The binder covers a patch on a lipase from Chloroflexota where several loops meet helical surface. The loops offer mostly nonpolar side chains and exposed backbone, while the helical part carries a leucine, a tyrosine and a cluster of arginines. The binder is a 78-residue minibinder with three helices facing this patch. All structures and binding effects described here are computed predictions, not measurements.

The target sequence is: MNEKRAADSGSIPVVLVPGWLDNANKMGSLATFLRKEGFATLILSPQPSDGSVPVETLAGQLAEEIERRFAPGQMIDFVGFSMGGLIGRAYLHWMGGSERIRRFVTISTPHRGAIGGRLAWQPALRQMVPDSPFITSLNENLDDLSSRPFLSIWTPLDLTVVPADSSVLPVGEARRIINPAHALMVYDRRVQRAVAEFLAEA

The starting binder sequence is: MKRTLSVEDGGRLLVLDDDDVEALLRIVRTTRRLRESGFASDGVSEEQQRDYVKVENRFDDDEAFDKFLELLVKALLQ

Folding the sequences together gives this model.
């Protein structure tokens, strides 16, 4: 019997994945906050992040690195920012992530798509358009999200994810935090606390 | 002309100066202008990111910061 299972998630590593045009530095503030709270963190930043390759390609890189870094059977918690949340969902649903991920958290992730990509030529940006084949496939079956603790943090003032409530799905928990800018969500103290609290729940 | 704004922060009075208020207003204005032009790229600079965090850190109470941000945004949208 492990006493840490009931109240302390610090023994389960937290994998942090940034979004479009980001690198590992984007998640640095959140990783530092979580380490202060007792979590072990690992930032994985699939590349290129500029939208030039499909989200599934980035999710494959994520899956490979997770298998390289963690022994078979080692559970992880996942936190994805923006496109990083969709990378995480592709991993979760299609690439073995359902056997690895304990708690799934997204910050400002366009789960139901964002209209800004409709004018883009980049593959990943077009995949994130509402009702795209990719978004439709992600949302055909939400059992992998509903069968585990899932938190989606979003701001109603999001002007990158439009409509802003595309971050909300009918499963899991949605947590609304007023923040004037999509890019600032991972630096927001209120968001960082919401992540830590959720990951620490019994 | 030098102005200050006082807000209630968890049972104390927090005094914000023009620099604090202007730092947040600049971020809101930048993101709104980019959206009105039809593109919402990440227009927030590293300096604006640091300014946001500095102002947020002046608040002790998250609910006070929530209310302050909501008031600022409403003022700009009107």
């Amino acid at each position: 019997m492990n006493e840490k299972r009931a109240a302390d998630s610090g023994s389960i590593p937290v994998v942090l994945v940034p979004g479009w045009l980001d690198n590992a530095n984007k998640m640095g503030s959140l990783a530092t906050f979580l380490r202060k709270e007792g979590f072990a963190t690992l930032i994985l930043s699939p590349q290129p992040s500029d939208g030039s390759v499909p989200v599934e390609t980035l999710a494959g890189q994520l899956a490979e690195e997770i298998e390289r870094r963690f022994a078979p059977g080692q559970m992880i918690d996942f936190v994805g920012f923006s496109m990083g949340g969709l990378i995480g969902r592709a991993y979760l649903h299609w690439m073995g992530g359902s056997e690895r991920i304990r708690r799934f958290v997204t910050i400002s992730t366009p789960h139901r798509g964002a209209i800004g990509g409709r004018l883009a030529w980049q593959p990943a940006l077009r995949q994130m358009v509402p009702d795209s084949p990719f978004i439709t496939s992600l949302n055909e079956n939400l059992d992998d999200l509903s069968s585990r603790p899932f938190l989606s943090i979003w701001t109603p003032l999001d002007l990158t994810v439009v409509p802003a409530d595309s971050s909300v799905l009918p499963v899991g928990e949605a947590r609304r935090i007023i923040n004037p800018a999509h890019a600032l969500m991972v630096y927001d103290r209120r968001v960082q606390r919401a992540v830590a609290e959720f990951l620490a729940e019994a | 002309m030098k102005r200050t704004l006082s807000v209630e922060d968890g049972g104390r009075l927090l005094v914000l100066d023009d620099d604090d208020v202007e730092a947040l207003l600049r971020i809101v204005r930048t993101t709104r202008r980019l959206r009105e032009s039809g593109f919402a790229s990440d227009g927030v600079s590293e300096e604006q990111q640091r300014d946001y965090v500095k102002v947020e850190n002046r608040f002790d109470d998250d609910e006070a910061f929530d209310k302050f941000l909501e008031l600022l945004v409403k003022a700009l949208l009107q």

Each round makes one edit to the binder and compares the result with the baseline, the best design up to that point.

Round 1 makes the edit Y52->L, and as long as it is included, the binder is predicted to underperform the baseline by a wide margin. In the starting design, Y52 on the second helix lies against the target's P180, L184 and D188 and hydrogen bonds to N179, D188 and R190. With leucine, the complex cannot be modelled reliably, so there are no new contacts to read. A smaller, branched side chain probably cannot fill the space that the flat ring occupies.

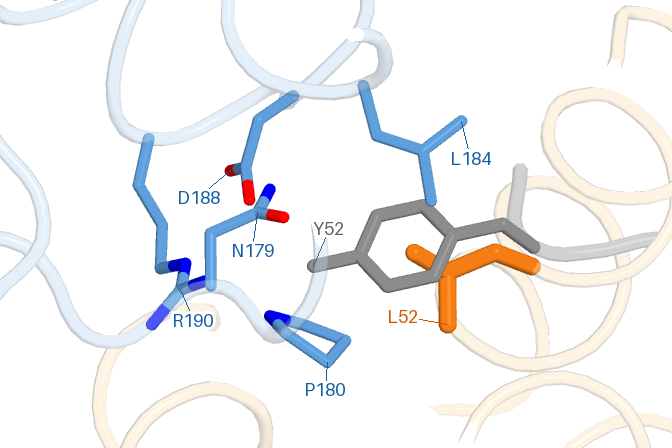
Y52->L laid onto the earlier pose, with the old side chain in gray, the new one in orange, and target residues N179, P180, L184, D188 and R190 in blue. Throughout, dashed lines are the polar contacts of just the one model drawn; a bond that most other predictions lack is treated as absent in the text.

Round 2 introduces Y52->F into the baseline, and predicted binding improves. Phenylalanine gives up the tyrosine's hydrogen bonds but stays against the target's P180, L184 and D188, and the binder's T31 gains contact with A181. Set beside the leucine result, this suggests that the ring is what the site needs, although the contacts do not clearly explain the gain. F52 is carried forward.

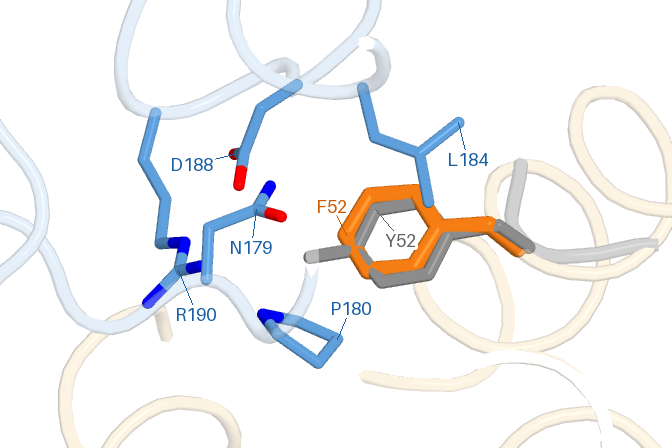
Y52->F beside target residues N179, P180, L184, D188 and R190.

In round 3, the D42->F variant's predicted affinity sinks below the baseline. The loop residue D42 touches the target's A183 and hydrogen bonds to the backbone of H182 and A183, whereas phenylalanine finds no lasting contact. Elsewhere, the binder's T31 shifts from A181 to L159 and the P180 backbone, and its D66 stops resting against R190. Exposed backbone seems better served by a small hydrogen-bond acceptor than by a bulky ring.

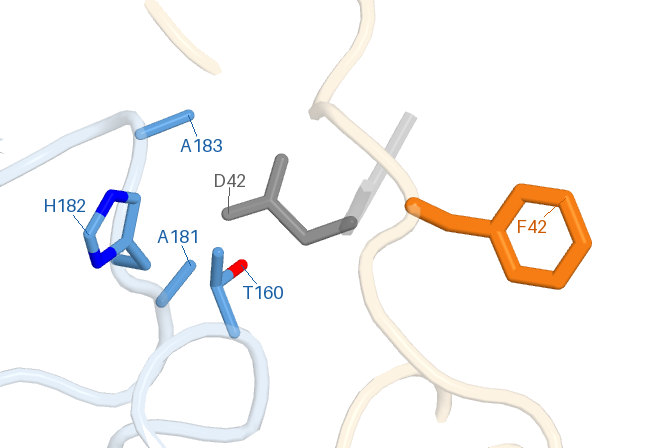
D42->F beside target residues T160, A181, H182 and A183.

Round 4 tries Q49->I, and with it the binder is expected to fall far short of the baseline. Q49, on the second helix, lies along the target's L184 and Y187 and hydrogen bonds to Y187. The isoleucine variant yields no trustworthy placement on the target. Isoleucine is shorter, branches near the backbone and has no polar tip, so either shape or the lost hydrogen bond could be responsible.

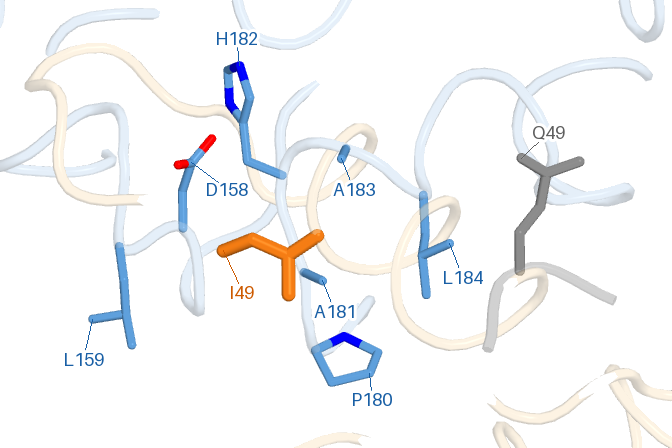
Q49->I laid onto the earlier pose, with target residues including L159, P180, A183 and L184.

When round 5 introduces F59->V, modelled binding weakens. This loop position hydrogen bonds to the target's R189 through its own backbone, and valine keeps that bond. The differences appear on the binder's third helix, where F65 and D66 no longer lean on R190, D66 meets I178, and E70 forms a salt bridge with R176. The phenylalanine may help position that helix, an indirect role that the new contacts do not make up for.

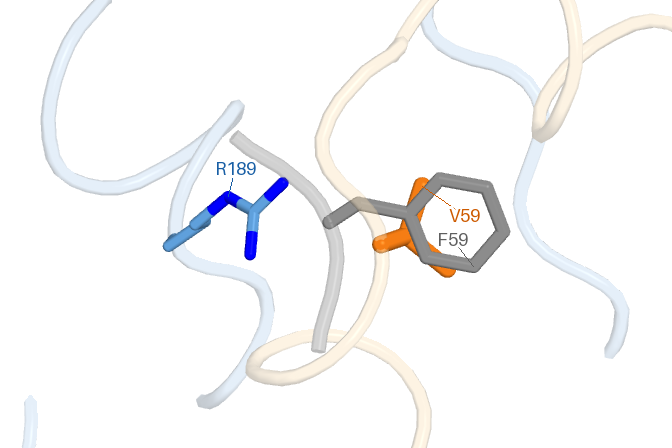
F59->V beside the target's R189.

In round 6, the E56->S variant's affinity probably drops below the baseline, going by the prediction. From the second helix, E56 stretches along the target's D188 and R189, hydrogen bonds with R189 and forms a salt bridge with R190, though its charge sits close to the like charge of D188. Serine retains only a hydrogen bond from its own backbone to R189. It is probably too short to cover this stretch of the target.

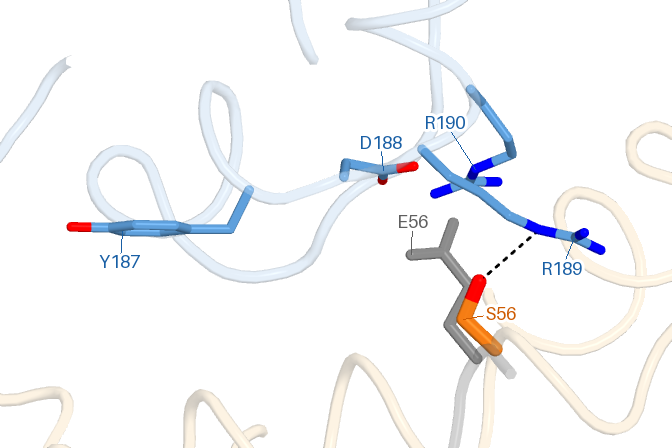
E56->S beside target residues Y187, D188, R189 and R190.

Round 7 makes the edit D66->S, and as long as it is included, the binder is predicted to outbind the baseline. D66, on the third helix, rests against the target's R190 and forms a salt bridge with it. Serine replaces this with a hydrogen bond, and the binder's F52 gains contact with N179. Since the binder's E56 already pairs with R190, a small neutral partner may let the helices settle better than another carboxylate does. S66 joins F52 in the baseline.

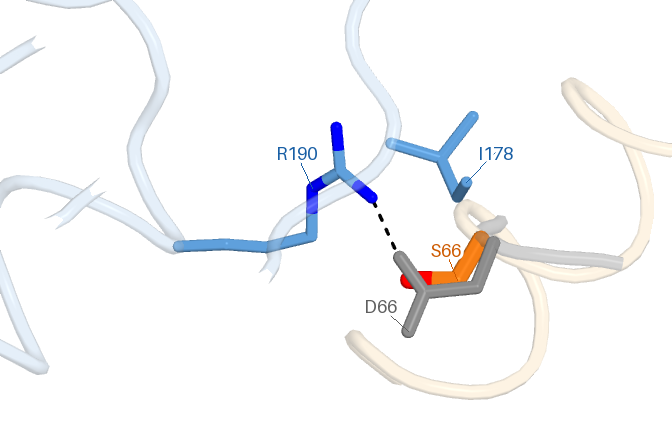
D66->S beside target residues I178 and R190.

When round 8 introduces R35->Y, computed binding is strengthened. In the baseline, R35 on the first helix lies across the target's L159 and V162, and tyrosine meets the same residues. The contacts alone therefore do not explain the gain, but both partners are hydrophobic, and a broad ring plausibly covers them better than a flexible, charged chain. Y35 is kept along with F52 and S66.

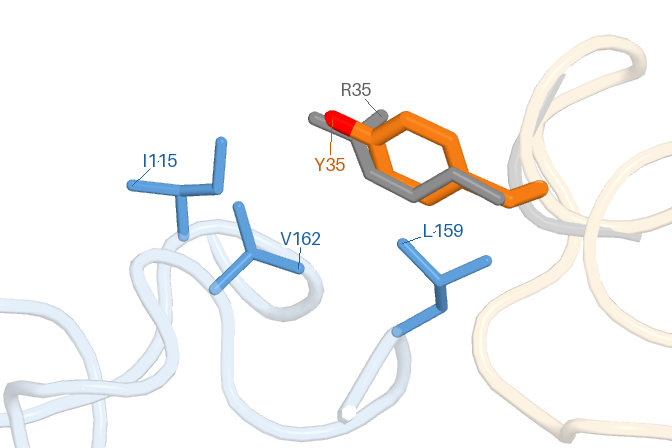
R35->Y beside target residues I115, L159 and V162.

In round 9, the E56->Q variant's predicted affinity stays about level with the baseline. Glutamine loses the salt bridge to the target's R190, but it turns the like-charge encounter with D188 into a hydrogen bond. It also still lies against R189 and bonds to its backbone. Together with the serine result, this suggests that length and hydrogen bonding matter more here than charge. The baseline keeps E56.

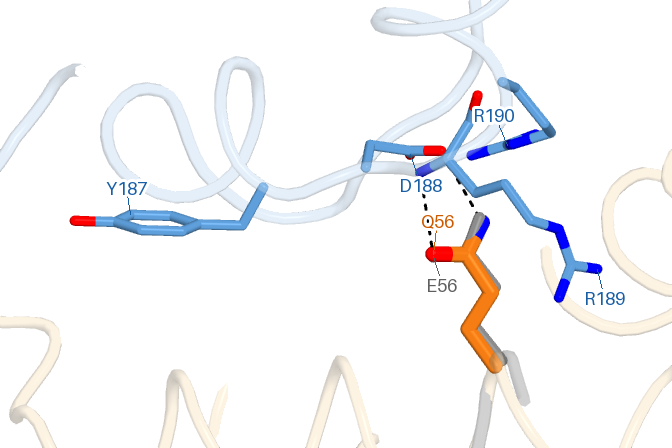
E56->Q beside target residues Y187, D188, R189 and R190.

Round 10 tries D62->Y, and a binder carrying it is expected to underperform the baseline badly. D62, on the third helix, forms salt bridges with the target's R189 and R193 and touches R190. Tyrosine touches the same arginines but cannot offset their charge. The likely lesson is that this strongly positive spot needs an acidic partner, and that contact alone is no substitute.

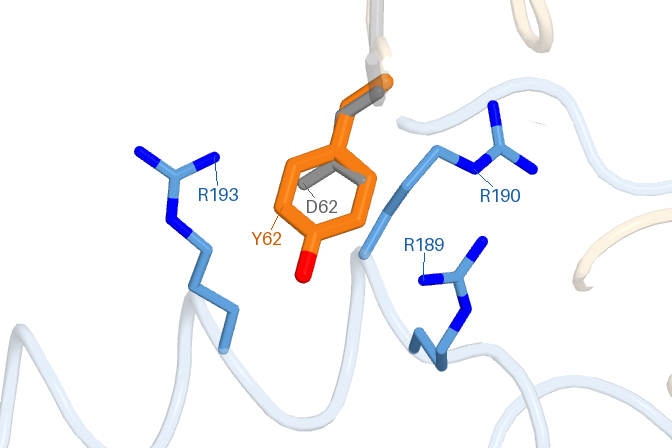
D62->Y beside target residues R189, R190 and R193.

When round 11 introduces E70->L, predicted binding is essentially unchanged. E70, further along the third helix, touches the target's I178, and leucine does the same. A nonpolar side chain might seem the better match for isoleucine, but the glutamate's carbon chain apparently serves as well. E70 stays.

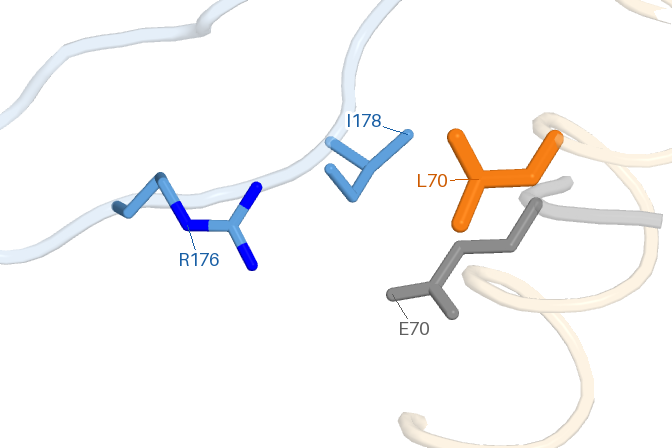
E70->L beside target residues R176 and I178.

In round 12, the V44->S variant's modelled affinity slips below the baseline. The loop residue V44 sits against the target's L184. Serine still reaches it, but the binder's D42 loses its hydrogen bond to the H182 backbone and its T31 moves from A181 to L159. A small polar side chain probably makes a poorer cover for leucine and holds the loop less firmly.

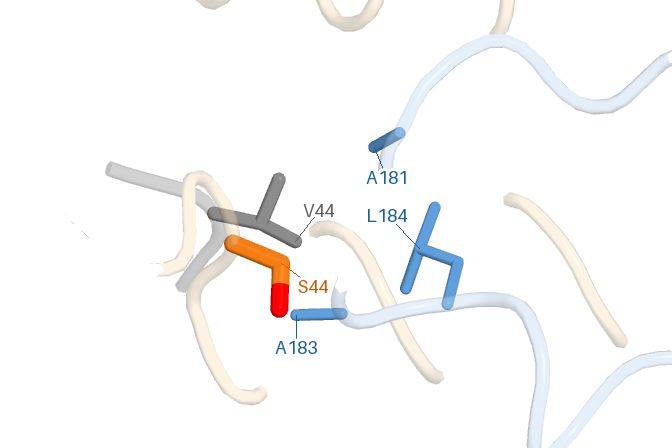
V44->S beside target residues A181, A183 and L184.

Round 13 makes the edit V44->I, and as long as it is included, the binder is predicted to track the baseline closely. Isoleucine keeps the valine's contact with the target's L184 and also reaches A181. The position appears to want a nonpolar side chain, with room for an extra carbon but no clear reward for it. V44 remains.

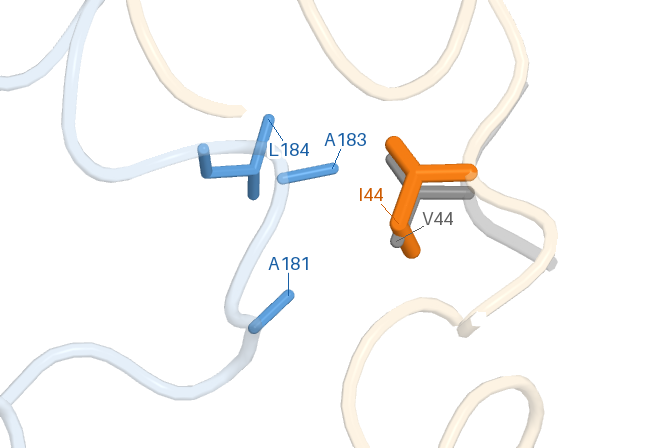
V44->I beside target residues A181, A183 and L184.

When round 14 introduces T31->P, binding is predicted to weaken. T31, on the first helix, touches the target's A181, whereas proline makes no consistent contact, and the binder's F52 loses touch with N179. Proline lacks the backbone amide hydrogen that a helix relies on, so a distorted helix may matter as much as the lost contact.

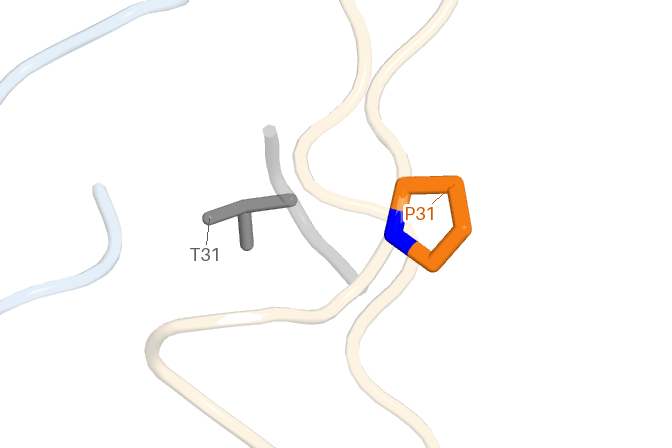
T31->P with the old binder laid onto the new pose, and no target residue close enough to be drawn.

In round 15, the Y35->V variant's computed affinity sinks far below the baseline. Tyrosine spans the target's L159 and V162, while valine reaches only L159. The binder's A40 also loses contact with the target's W20, and a new contact between the binder's V28 and P180 does not compensate. Because arginine also spans L159 and V162, reach seems to be the first requirement here, and hydrophobicity alone is not enough.

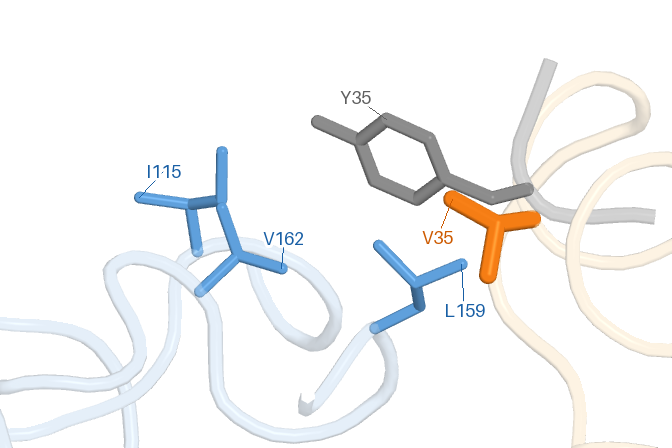
Y35->V beside target residues I115, L159 and V162.

Round 16 tries N57->D, and with it the binder is expected to stay close to the baseline. N57, on the second helix, only grazes the target's R189. Aspartate forms a salt bridge with that arginine, but the binder's D62 loses its own bridge to it. The arginine seems simply to exchange partners, and N57 is retained.

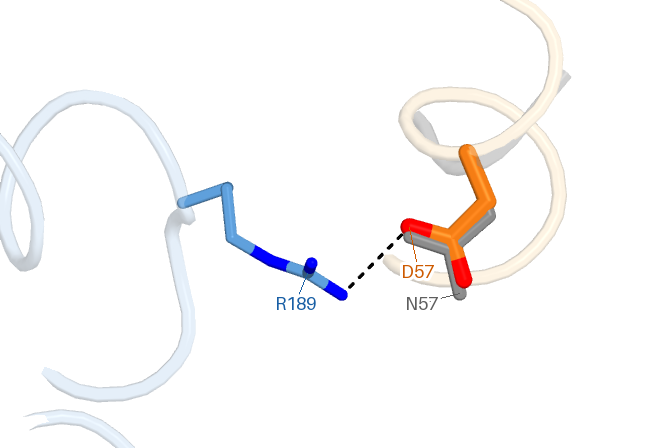
N57->D beside the target's R189.

When round 17 introduces F52->Y, predicted binding is left about where it was. Tyrosine restores the hydrogen bonds to the target's N179, D188 and R190, and like phenylalanine it lies against P180, L184 and D188. The advantage of phenylalanine in round 2 does not reappear now that S66 and Y35 are present, so it may depend on context. The ring looks like the constant requirement, and F52 stays.

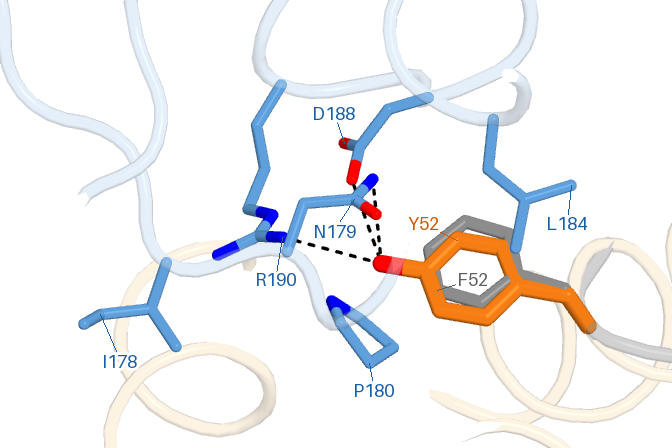
F52->Y beside target residues I178, N179, P180, L184, D188 and R190.

The best design overall carries Y52->F, D66->S and R35->Y. It is predicted to bind far better than the starting design, and its interface is modelled with confidence.

Its sequence is: MKRTLSVEDGGRLLVLDDDDVEALLRIVRTTRRLYESGFASDGVSEEQQRDFVKVENRFDDDEAFSKFLELLVKALLQ

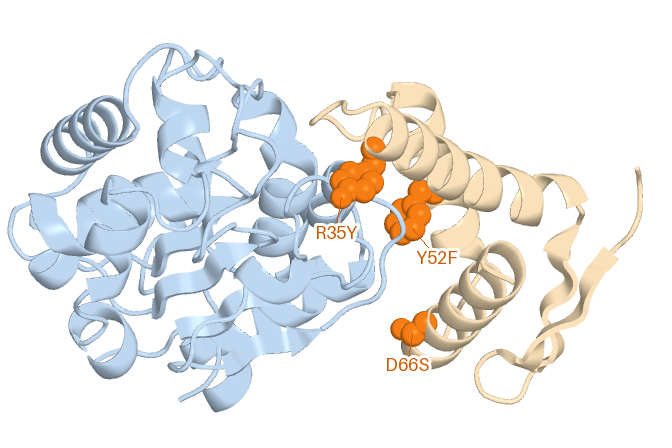
The whole final complex, with the target in pale blue, the binder in pale orange, and the side chains that differ from the start as orange spheres.

For this target, the predictions favor an interface carried by binder positions 35, 49, 52 and 62, where unsuitable edits cost the most. Position 52 wants an aromatic ring against the target's P180 and L184, and position 35 a long side chain spanning L159 and V162, with tyrosine the best of those tried. Position 49 favors glutamine beside L184 and Y187, and position 62 an aspartate facing R189 and R193.

Around these, the predictions favor aspartate at 42 for the target's exposed backbone, valine or isoleucine at 44 against L184, and a long polar side chain at 56. Serine is preferred to aspartate at 66, and phenylalanine to valine at 59, while 57 and 70 tolerate the edits tried. They argue against short branched side chains at 35, 49 and 52, serine at 44 or 56, aromatic rings in place of the aspartates at 42 and 62, and proline at 31. Extra negative charge near the target's arginines brings no automatic gain, so an acidic side chain is best placed where an arginine would otherwise lack a partner.